# Side-chain replacements in an antibody Fv modelled against a DUF2795 protein

The target is a DUF2795 domain-containing protein from the Terrabacteria group, possibly a single domain of it: MIMKQMWDKETQTHLREHMRWPATGKAILEACNLMAHVPEADRTRAKQKLNPTKTYRSVDDAMADLNR

The starting binder is an antibody Fv with heavy and light variable domains: VH: QVQLVQSGAEVKKPGASVKVSCKASGYTSTSQDISWVRQAPGQGIEWMGWINLYVGFRNYAQKVQGRVTMTTDRSTSTAYMDLRSLRSDDTAVYYCARIKPYRDSSGDQDYYMDVWGQGTTVTVSS VL: DVVMTQSPLSLPVTLGQPASISCRSSQSLLLDNGITYLNWFQQRPGQSPRRLIYKASNRDSGVPDRFSGSGSGTDFTLKISRVEAEDVGFYYCMQSSNGTDTFGGGTKVEIK

Computed backbone of the complex, before any changes:
Amino acid sequence: MIMKQMWDKETQTHLREHMRWPATGKAILEACNLMAHVPEADRTRAKQKLNPTKTYRSVDDAMADLNR
Amino acid sequence: QVQLVQSGAEVKKPGASVKVSCKASGYTSTSQDISWVRQAPGQGIEWMGWINLYVGFRNYAQKVQGRVTMTTDRSTSTAYMDLRSLRSDDTAVYYCARIKPYRDSSGDQDYYMDVWGQGTTVTVSS
Amino acid sequence: DVVMTQSPLSLPVTLGQPASISCRSSQSLLLDNGITYLNWFQQRPGQSPRRLIYKASNRDSGVPDRFSGSGSGTDFTLKISRVEAEDVGFYYCMQSSNGTDTFGGGTKVEIK
């Protein structure tokens, strides 16, 4: 079974360029909800994997939790 | 030069809503955030939230979560802060401030918050 | 949420003398990358706030050398080496280490 790596490059670029870092998991999850191209399955997985009260330093920091 | 021009003073009754605008002019970018704060008479500064001016990513302070909505209109470079269910203790001067990311000489991310709007006085009284 | 506690709340000073303002956070502001997003702002009477110090110890552009910031972890200090008349006003610390901006309660600096 192969797990898809999240997020795609477009989403990573949007988050890197437009999110204020460091950011809480809650802020990241809400930002993903504003991006219409993000699949619903990806939103669900992010909600399950990210801690909404944890502070993430960068997109890469958040992706480490997403892809565990 | 970047300037932030806010909408004019408002007088509201308890239970009403207020929407304050903050128009950015001069140099703007897709990385620019608008932070909203308020200052009640004789009190300190309270942060309310920030919103990215271009794509609308946002985060609200816990104290106002559920009563505040921040939006943007990127065609006019304007941010809006809508505060609902007003109470007398929402009486304050509301400020917008630009937050601009940059990389310092070490390559580390930092944020520049030195441009502030003129303030919008909101008075909530019966 | 992170709570920022400033002291003193009121600081009467004599012109030409040093002044010192303390700020304490309820949790460490040091991030894994070694950065601490601790800012100091000055608000002169009737004006919008102006940033003086960022990342705990870096002076912002155009800020006089008499202002300096120090500290780490949970304890931070803003110092004015020689207070001038134009330094009257309110001073605030603010943390930005978790995607929120939390201000201290403020310190009023005034001339005796």

The site runs from target H14 and H18 through the M19–P22 loop to the helix around A31, and includes T55 and R57. Heavy CDR-H2 lies against H18 and M19, both chains meet R20, and the light chain covers P22, T55 and R57. Numbering is sequential along each chain. Binder residues are labelled heavy or light, and unlabelled residues belong to the target.

All structures and outcomes come from computational prediction of the interface, not from measurement. Each candidate is compared with the working design, the best one so far.

## Light S96Y and light S97L

In CDR-L3, light S96 hydrogen-bonds to R20, while light S97 grazes P22 and T55. The calculation favors the pair, which becomes the working design. Both new side chains make only marginal contact, but light L31 gains packing on T55 and R57, and light N98 on T24. The benefit may be indirect, through repositioned loops.

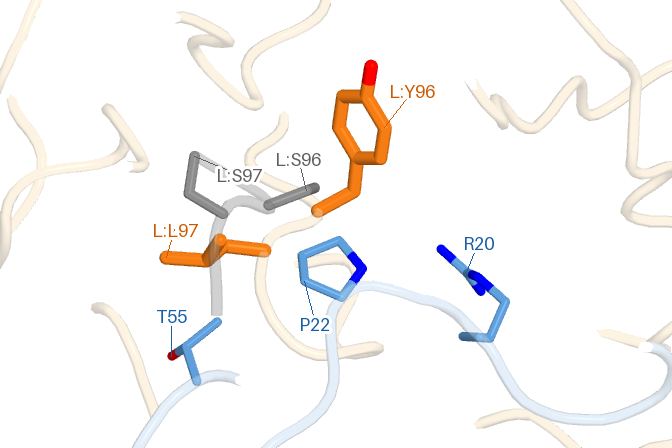
Light S96Y and light S97L are shown near R20, P22 and T55, with old side chains gray, new ones orange and target residues blue. Throughout, dashed lines are the polar contacts of just the one model drawn; only those that persist from model to model count as bonds in the text.

## Light L97W

Light L97 sits at the edge of P22 and T55. Tryptophan here is disfavored and is not kept. It packs on T55, but neighboring light N98 loses its hydrogen bond to T55 and its packing on T24 and T55, suggesting that the large ring crowds the loop.

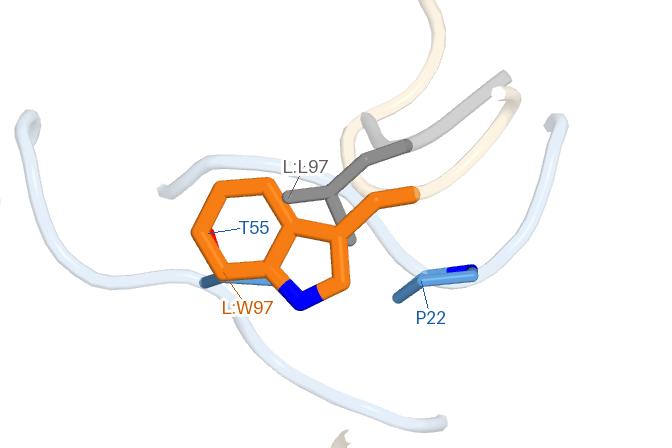
Light L97W is shown with P22 and T55.

## Light D32S, light L97Y and light N98D

Light D32 forms a salt bridge with R57, light L97 is peripheral, and light N98 engages T24 and T55. This candidate is disfavored and set aside. Light Y97 packs on T55, but light D98 hardly reaches the target and light S32 offers R57 only a hydrogen bond. Losing the charge pair plausibly contributes.

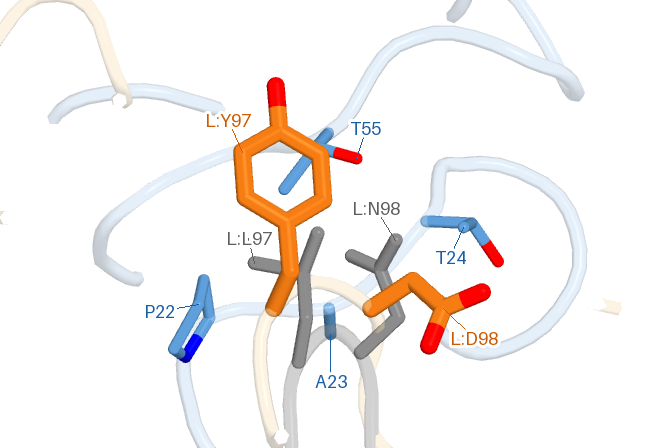
Light N98D and light L97Y are shown with P22, A23, T24 and T55.

## Light Y96N and light N98T

Light Y96 skims R20, and light N98 packs on T24 and hydrogen-bonds to T55. The calculation disfavors the combination, so it is dropped. Neither new residue makes firm contact, and heavy F57 loses L15 and M35. The cost may come from looser packing on both chains.

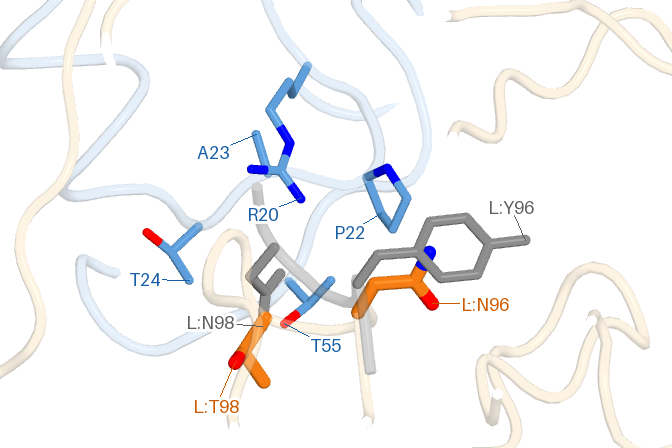
Light N98T and light Y96N are shown with R20, P22, A23, T24 and T55.

## Light L31D

In CDR-L1, light L31 packs on P22, T55 and R57. Aspartate is strongly disfavored and is rejected. The complex can no longer be placed reliably. Although R57 is positively charged, this position probably needs a nonpolar surface against the proline ring, where a carboxylate would shed water with little in return.

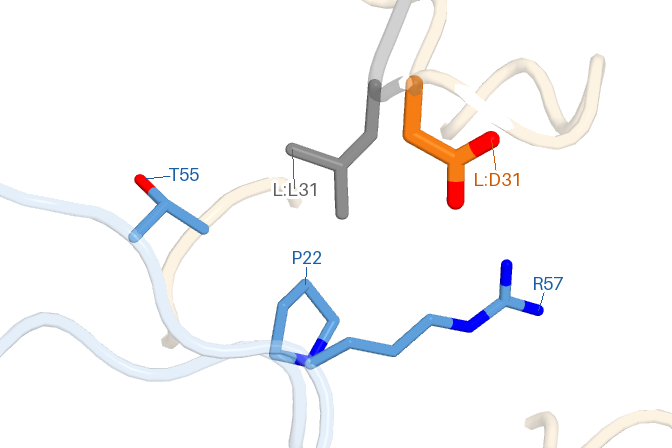
Light L31D is shown with P22, T55 and R57.

## Heavy V55P, light L31H and light L97S

Heavy V55 in CDR-H2 packs on H18, light L31 covers P22, T55 and R57, and light L97 makes glancing contact. The set is disfavored and discarded, and it yields no dependable binding arrangement. Proline may distort CDR-H2, or histidine may be too polar against P22, but these effects cannot be separated.

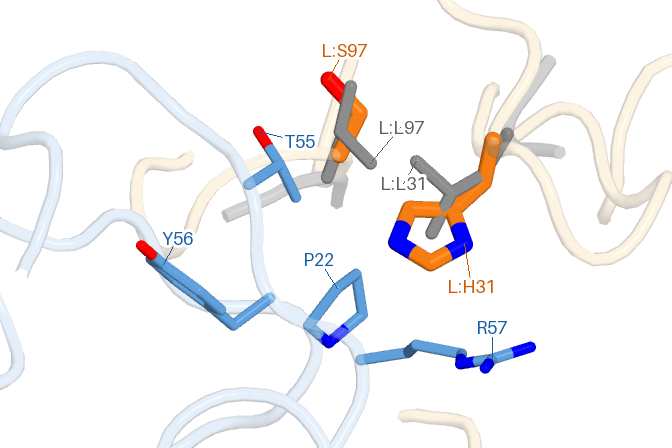
Light L31H and light L97S are shown with P22, T55, Y56 and R57.

## Heavy D33L, heavy I99V and heavy Y111N

Heavy D33 brushes H18 and R20. In CDR-H3, heavy I99 and heavy Y111 pack on R20, the tyrosine also hydrogen-bonding to the W21 backbone. The calculation is essentially indifferent, and the working design stands. Heavy V99 loses contact, while heavy L33 packs on R20 and heavy N111 both packs on it and hydrogen-bonds to it. Gains and losses around the arginine appear to cancel.

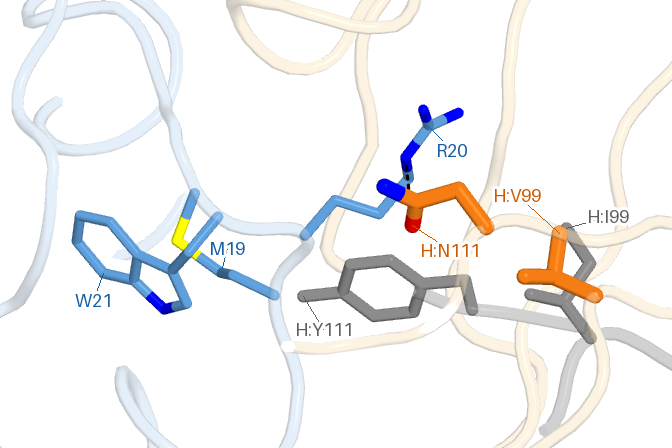
Heavy Y111N and heavy I99V are shown with M19, R20 and W21.

## Heavy G56W, heavy F57S and light N98F

Heavy G56 lies just within reach of L34, heavy F57 covers H14, L15, H18, M19, A31, L34 and M35, and light N98 engages T24 and T55. The candidate is neither favored nor disfavored and is not adopted. Heavy S57 packs only on A27, and light F98 makes little contact. Heavy W56 packing on L34 and a new salt bridge from heavy D33 to R20 may offset these losses.

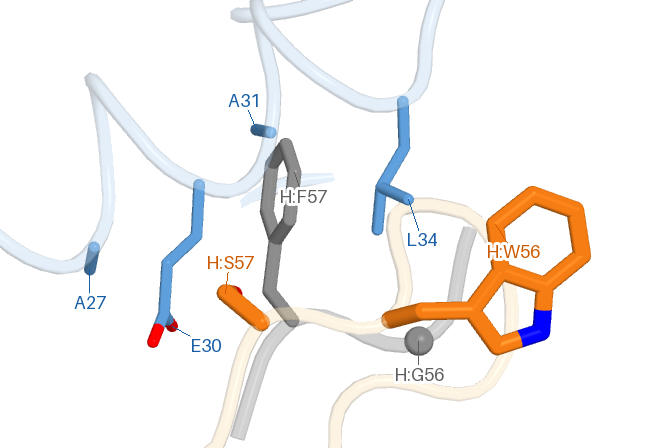
Heavy F57S and heavy G56W are shown with A27, E30, A31 and L34, with the old binder laid onto the new pose.

## Heavy V55I

Heavy V55 rests on H18. Isoleucine makes no appreciable difference, so valine stays. The extra carbon finds no new partner, and heavy F57 trades L15, H18 and M35 for A27 and E30, apparently an even exchange.

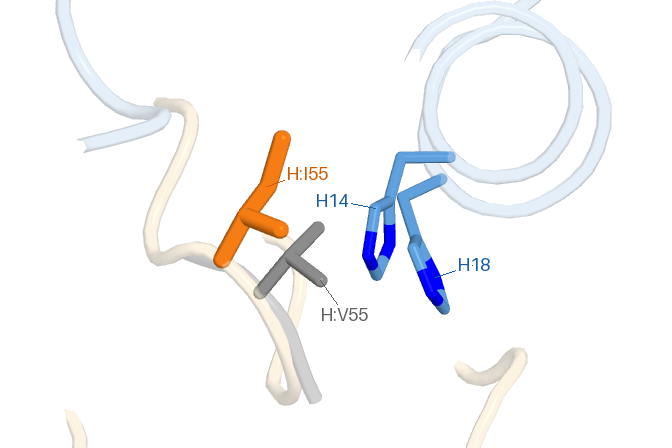
Heavy V55I is shown with H14 and H18.

## Heavy Y111F, light Y37H and light Y96I

Heavy Y111 contacts R20 and the W21 backbone, light Y37 packs on P22, and light Y96 grazes R20. Together the replacements are disfavored and are not retained. Heavy F111 keeps the packing but lacks the hydroxyl for the hydrogen bond. Light H37 leaves P22, light I96 remains marginal, and light L31 loses T55 and R57. These losses seem to outweigh new polar contacts elsewhere.

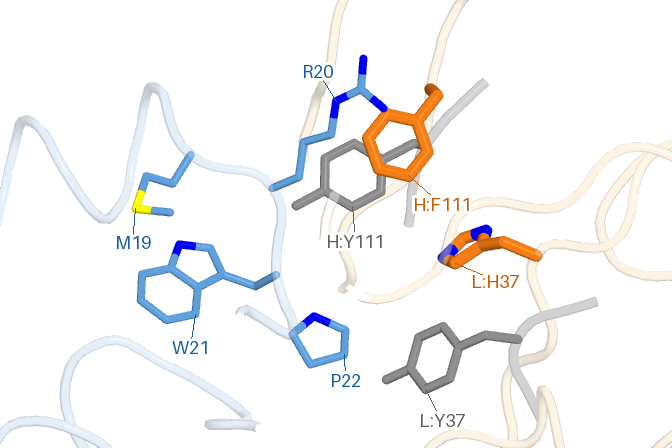
Heavy Y111F and light Y37H are shown with M19, R20, W21 and P22.

## Heavy Y111R and light D101Y

Heavy Y111 lies against R20, and light D101 forms a salt bridge with it. The calculation strongly disfavors this pair, which is rejected. No reliable complex emerges. Adding a positive charge beside R20 while removing a negative one probably makes its surroundings repulsive.

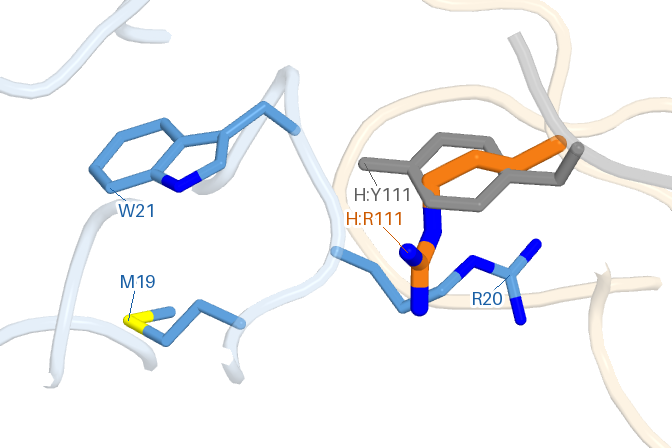
Heavy Y111R is shown with M19, R20 and W21, with the variant laid onto the earlier design's pose.

## Heavy V55T and light L97F

Heavy V55 packs on H18, while light L97 borders P22 and T55. The candidate is disfavored, leaving the working design unchanged. Heavy T55 still meets H18, light F97 packs on T55, and heavy F57 loses L15. Either the added polarity in CDR-H2 or the ring in CDR-L3 could be responsible.

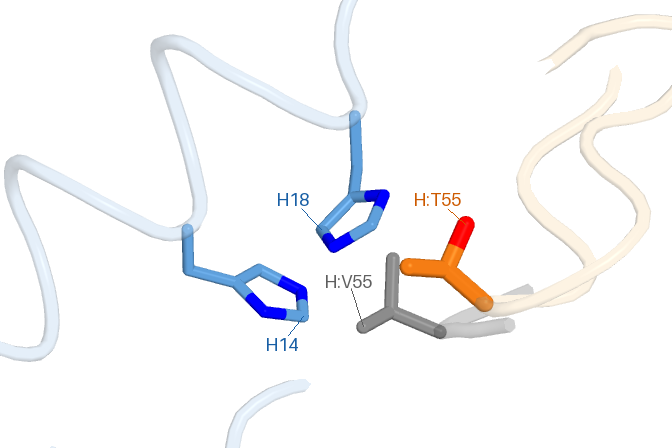
Heavy V55T is shown with H14 and H18.

## Heavy N52Q and light N98I

Both asparagines pack and hydrogen-bond, heavy N52 with H18 and light N98 with T55. Replacing them is disfavored, and both stay. Heavy Q52 keeps only the packing, light I98 scarcely reaches T24 and T55, and the heavy T30 backbone loses its bond to H18. The short amides probably fit the local geometry better.

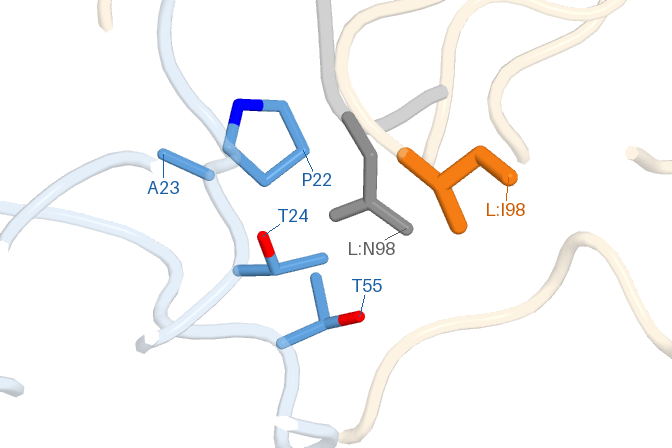
Light N98I is shown with P22, A23, T24 and T55.

## Heavy V55M, heavy P101N and heavy R103Y

Heavy V55 packs only on H18, and heavy P101 and heavy R103 in CDR-H3 have no steady partner. The calculation favors this set, and it becomes the working design. Heavy M55 spans H14, H18 and M35, while heavy Y103 packs on R16 and hydrogen-bonds to its backbone. Heavy N101 makes no steady contact. Heavy Q109 now bonds to the M19 and W21 backbones as heavy Y111 releases W21. Wider coverage is the likely benefit, though no replacement is isolated.

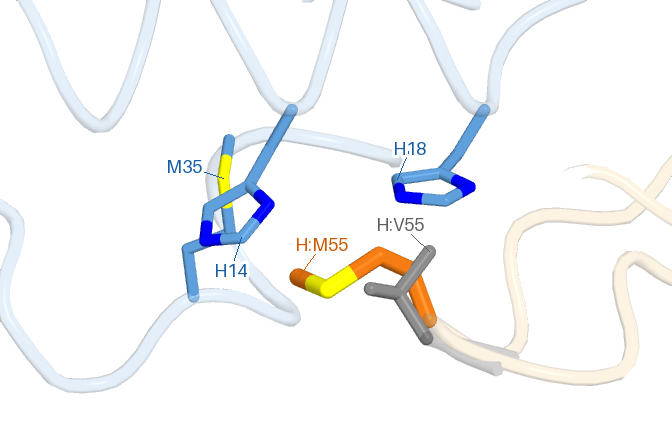
Heavy V55M is shown with H14, H18 and M35.

## Light Y96T

Light Y96 now has no consistent target contact. Threonine is favored and is carried forward. It only grazes P22, but heavy D33 and heavy N101 gain packing on R20, and heavy W50 on M19. Removing the unused ring may let this loop of the target settle against the heavy chain, even though light D101 loses its salt bridge to R20.

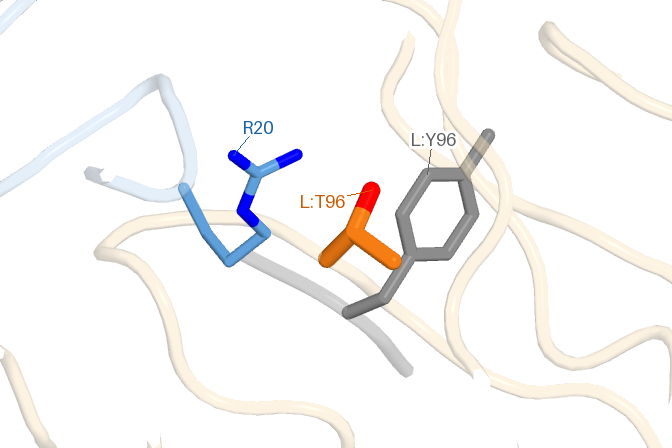
Light Y96T is shown with R20.

## Heavy M55T, heavy N101Q and light Y37M

Heavy M55 covers H14, H18 and M35, heavy N101 packs on R20, and light Y37 on P22. This candidate is strongly disfavored and is discarded. Heavy Q101 and light M37 keep their partners, whereas heavy T55 merely brushes L34. Heavy N52 also loses its packing on H18, and heavy W50 on M19. Reduced CDR-H2 packing is the most plausible cause.

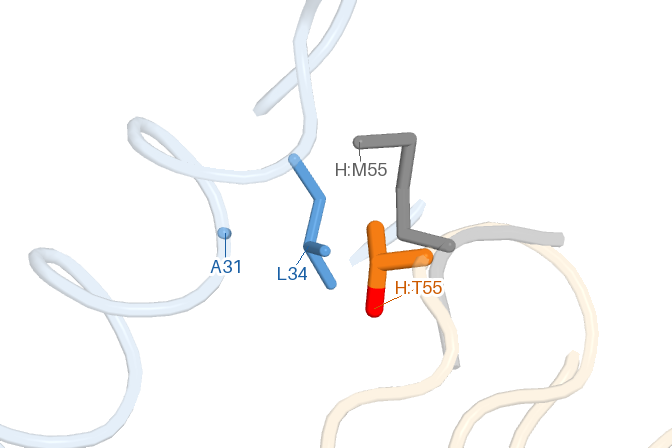
Heavy M55T is shown with A31 and L34, with the old binder laid onto the new pose.

## Heavy Y111M and light L97I

Heavy Y111 packs on R20, and light L97 skims T55. The calculation disfavors the pair, and it is not kept. Heavy M111 still packs on R20 and light I97 stays peripheral, but heavy N101 and heavy Q109 lose R20. The restored light D101 salt bridge apparently does not compensate.

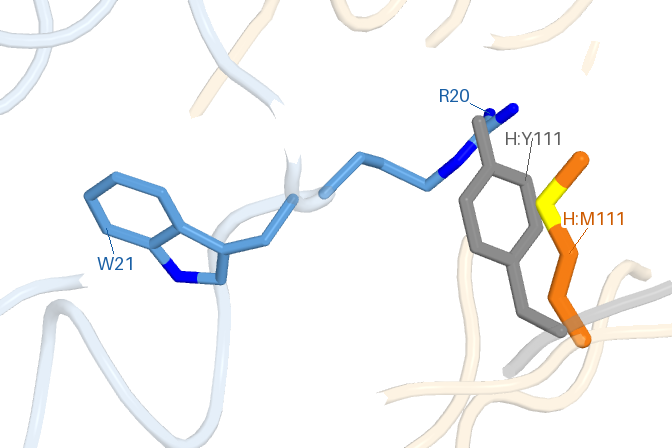
Heavy Y111M is shown with R20 and W21.

## Heavy T30N, heavy R58K and light L97S

Heavy T30 has no steady contact, heavy R58 grazes L34, and light L97 grazes T55. The combination is favored and becomes the working design. Heavy N30 remains clear of the target, heavy K58 lies at the edge of A27 and E30, and light S97 borders P22 and T55. Light N98 loses its hydrogen bond to T55. The contacts do not explain the gain.

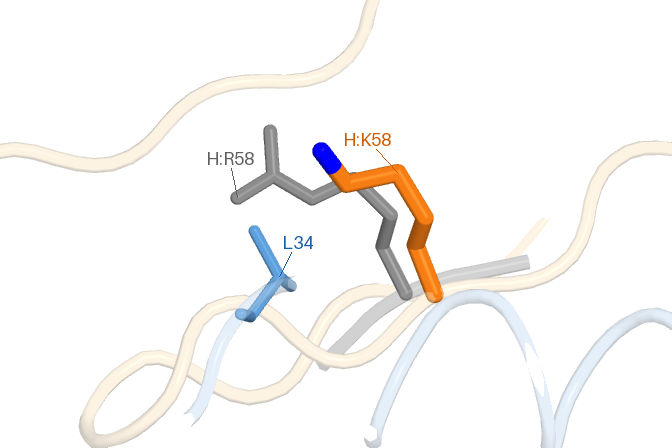
Heavy R58K is shown with L34.

## The resulting design

This last candidate is the best overall: VH: QVQLVQSGAEVKKPGASVKVSCKASGYTSNSQDISWVRQAPGQGIEWMGWINLYMGFKNYAQKVQGRVTMTTDRSTSTAYMDLRSLRSDDTAVYYCARIKNYYDSSGDQDYYMDVWGQGTTVTVSS VL: DVVMTQSPLSLPVTLGQPASISCRSSQSLLLDNGITYLNWFQQRPGQSPRRLIYKASNRDSGVPDRFSGSGSGTDFTLKISRVEAEDVGFYYCMQTSNGTDTFGGGTKVEIK

It carries heavy T30N, heavy V55M, heavy R58K, heavy P101N, heavy R103Y and light S96T, with light position 97 back at serine. The calculation strongly favors it over the start and models its interface with confidence.

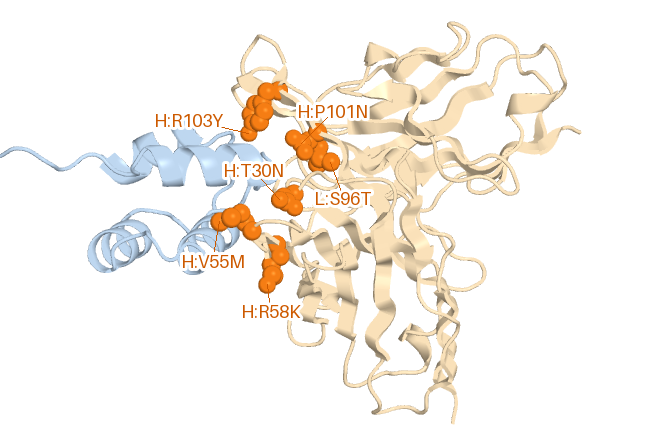
The whole final complex is shown with the target pale blue, the binder pale orange and side chains that differ from the start as orange spheres.

## What the target wants from a binder

The predictions favor broad, largely nonpolar coverage of H14, H18, M19 and M35. Heavy M55 and heavy F57 supply it, supported by heavy W50, heavy N52 and heavy Y54. The long, flexible methionine reaches further than valine, isoleucine or threonine, and the phenylalanine is lost without cost only in a candidate that adds a neighboring tryptophan. Heavy Y103 extends the interface to R16 with an aromatic, hydrogen-bonding side chain.

Around R20, the predictions favor packing combined with acidic or neutral polar partners. Heavy W50, heavy I99 and heavy Y111 pack on it, heavy D33 pairs with its charge, heavy N101 hydrogen-bonds to it, and heavy Q109 holds the adjacent backbone. On the light chain, they favor nonpolar light L31 and aromatic light Y37 against P22, acidic light D32 against R57, and small residues at light positions 96 and 97.

The predictions argue against aspartate at light position 31, aromatic rings at light position 97, threonine at heavy position 55, and a more positive environment around R20. Only light L31D and light L97W are disfavored in isolation, so the other cautions are less certain.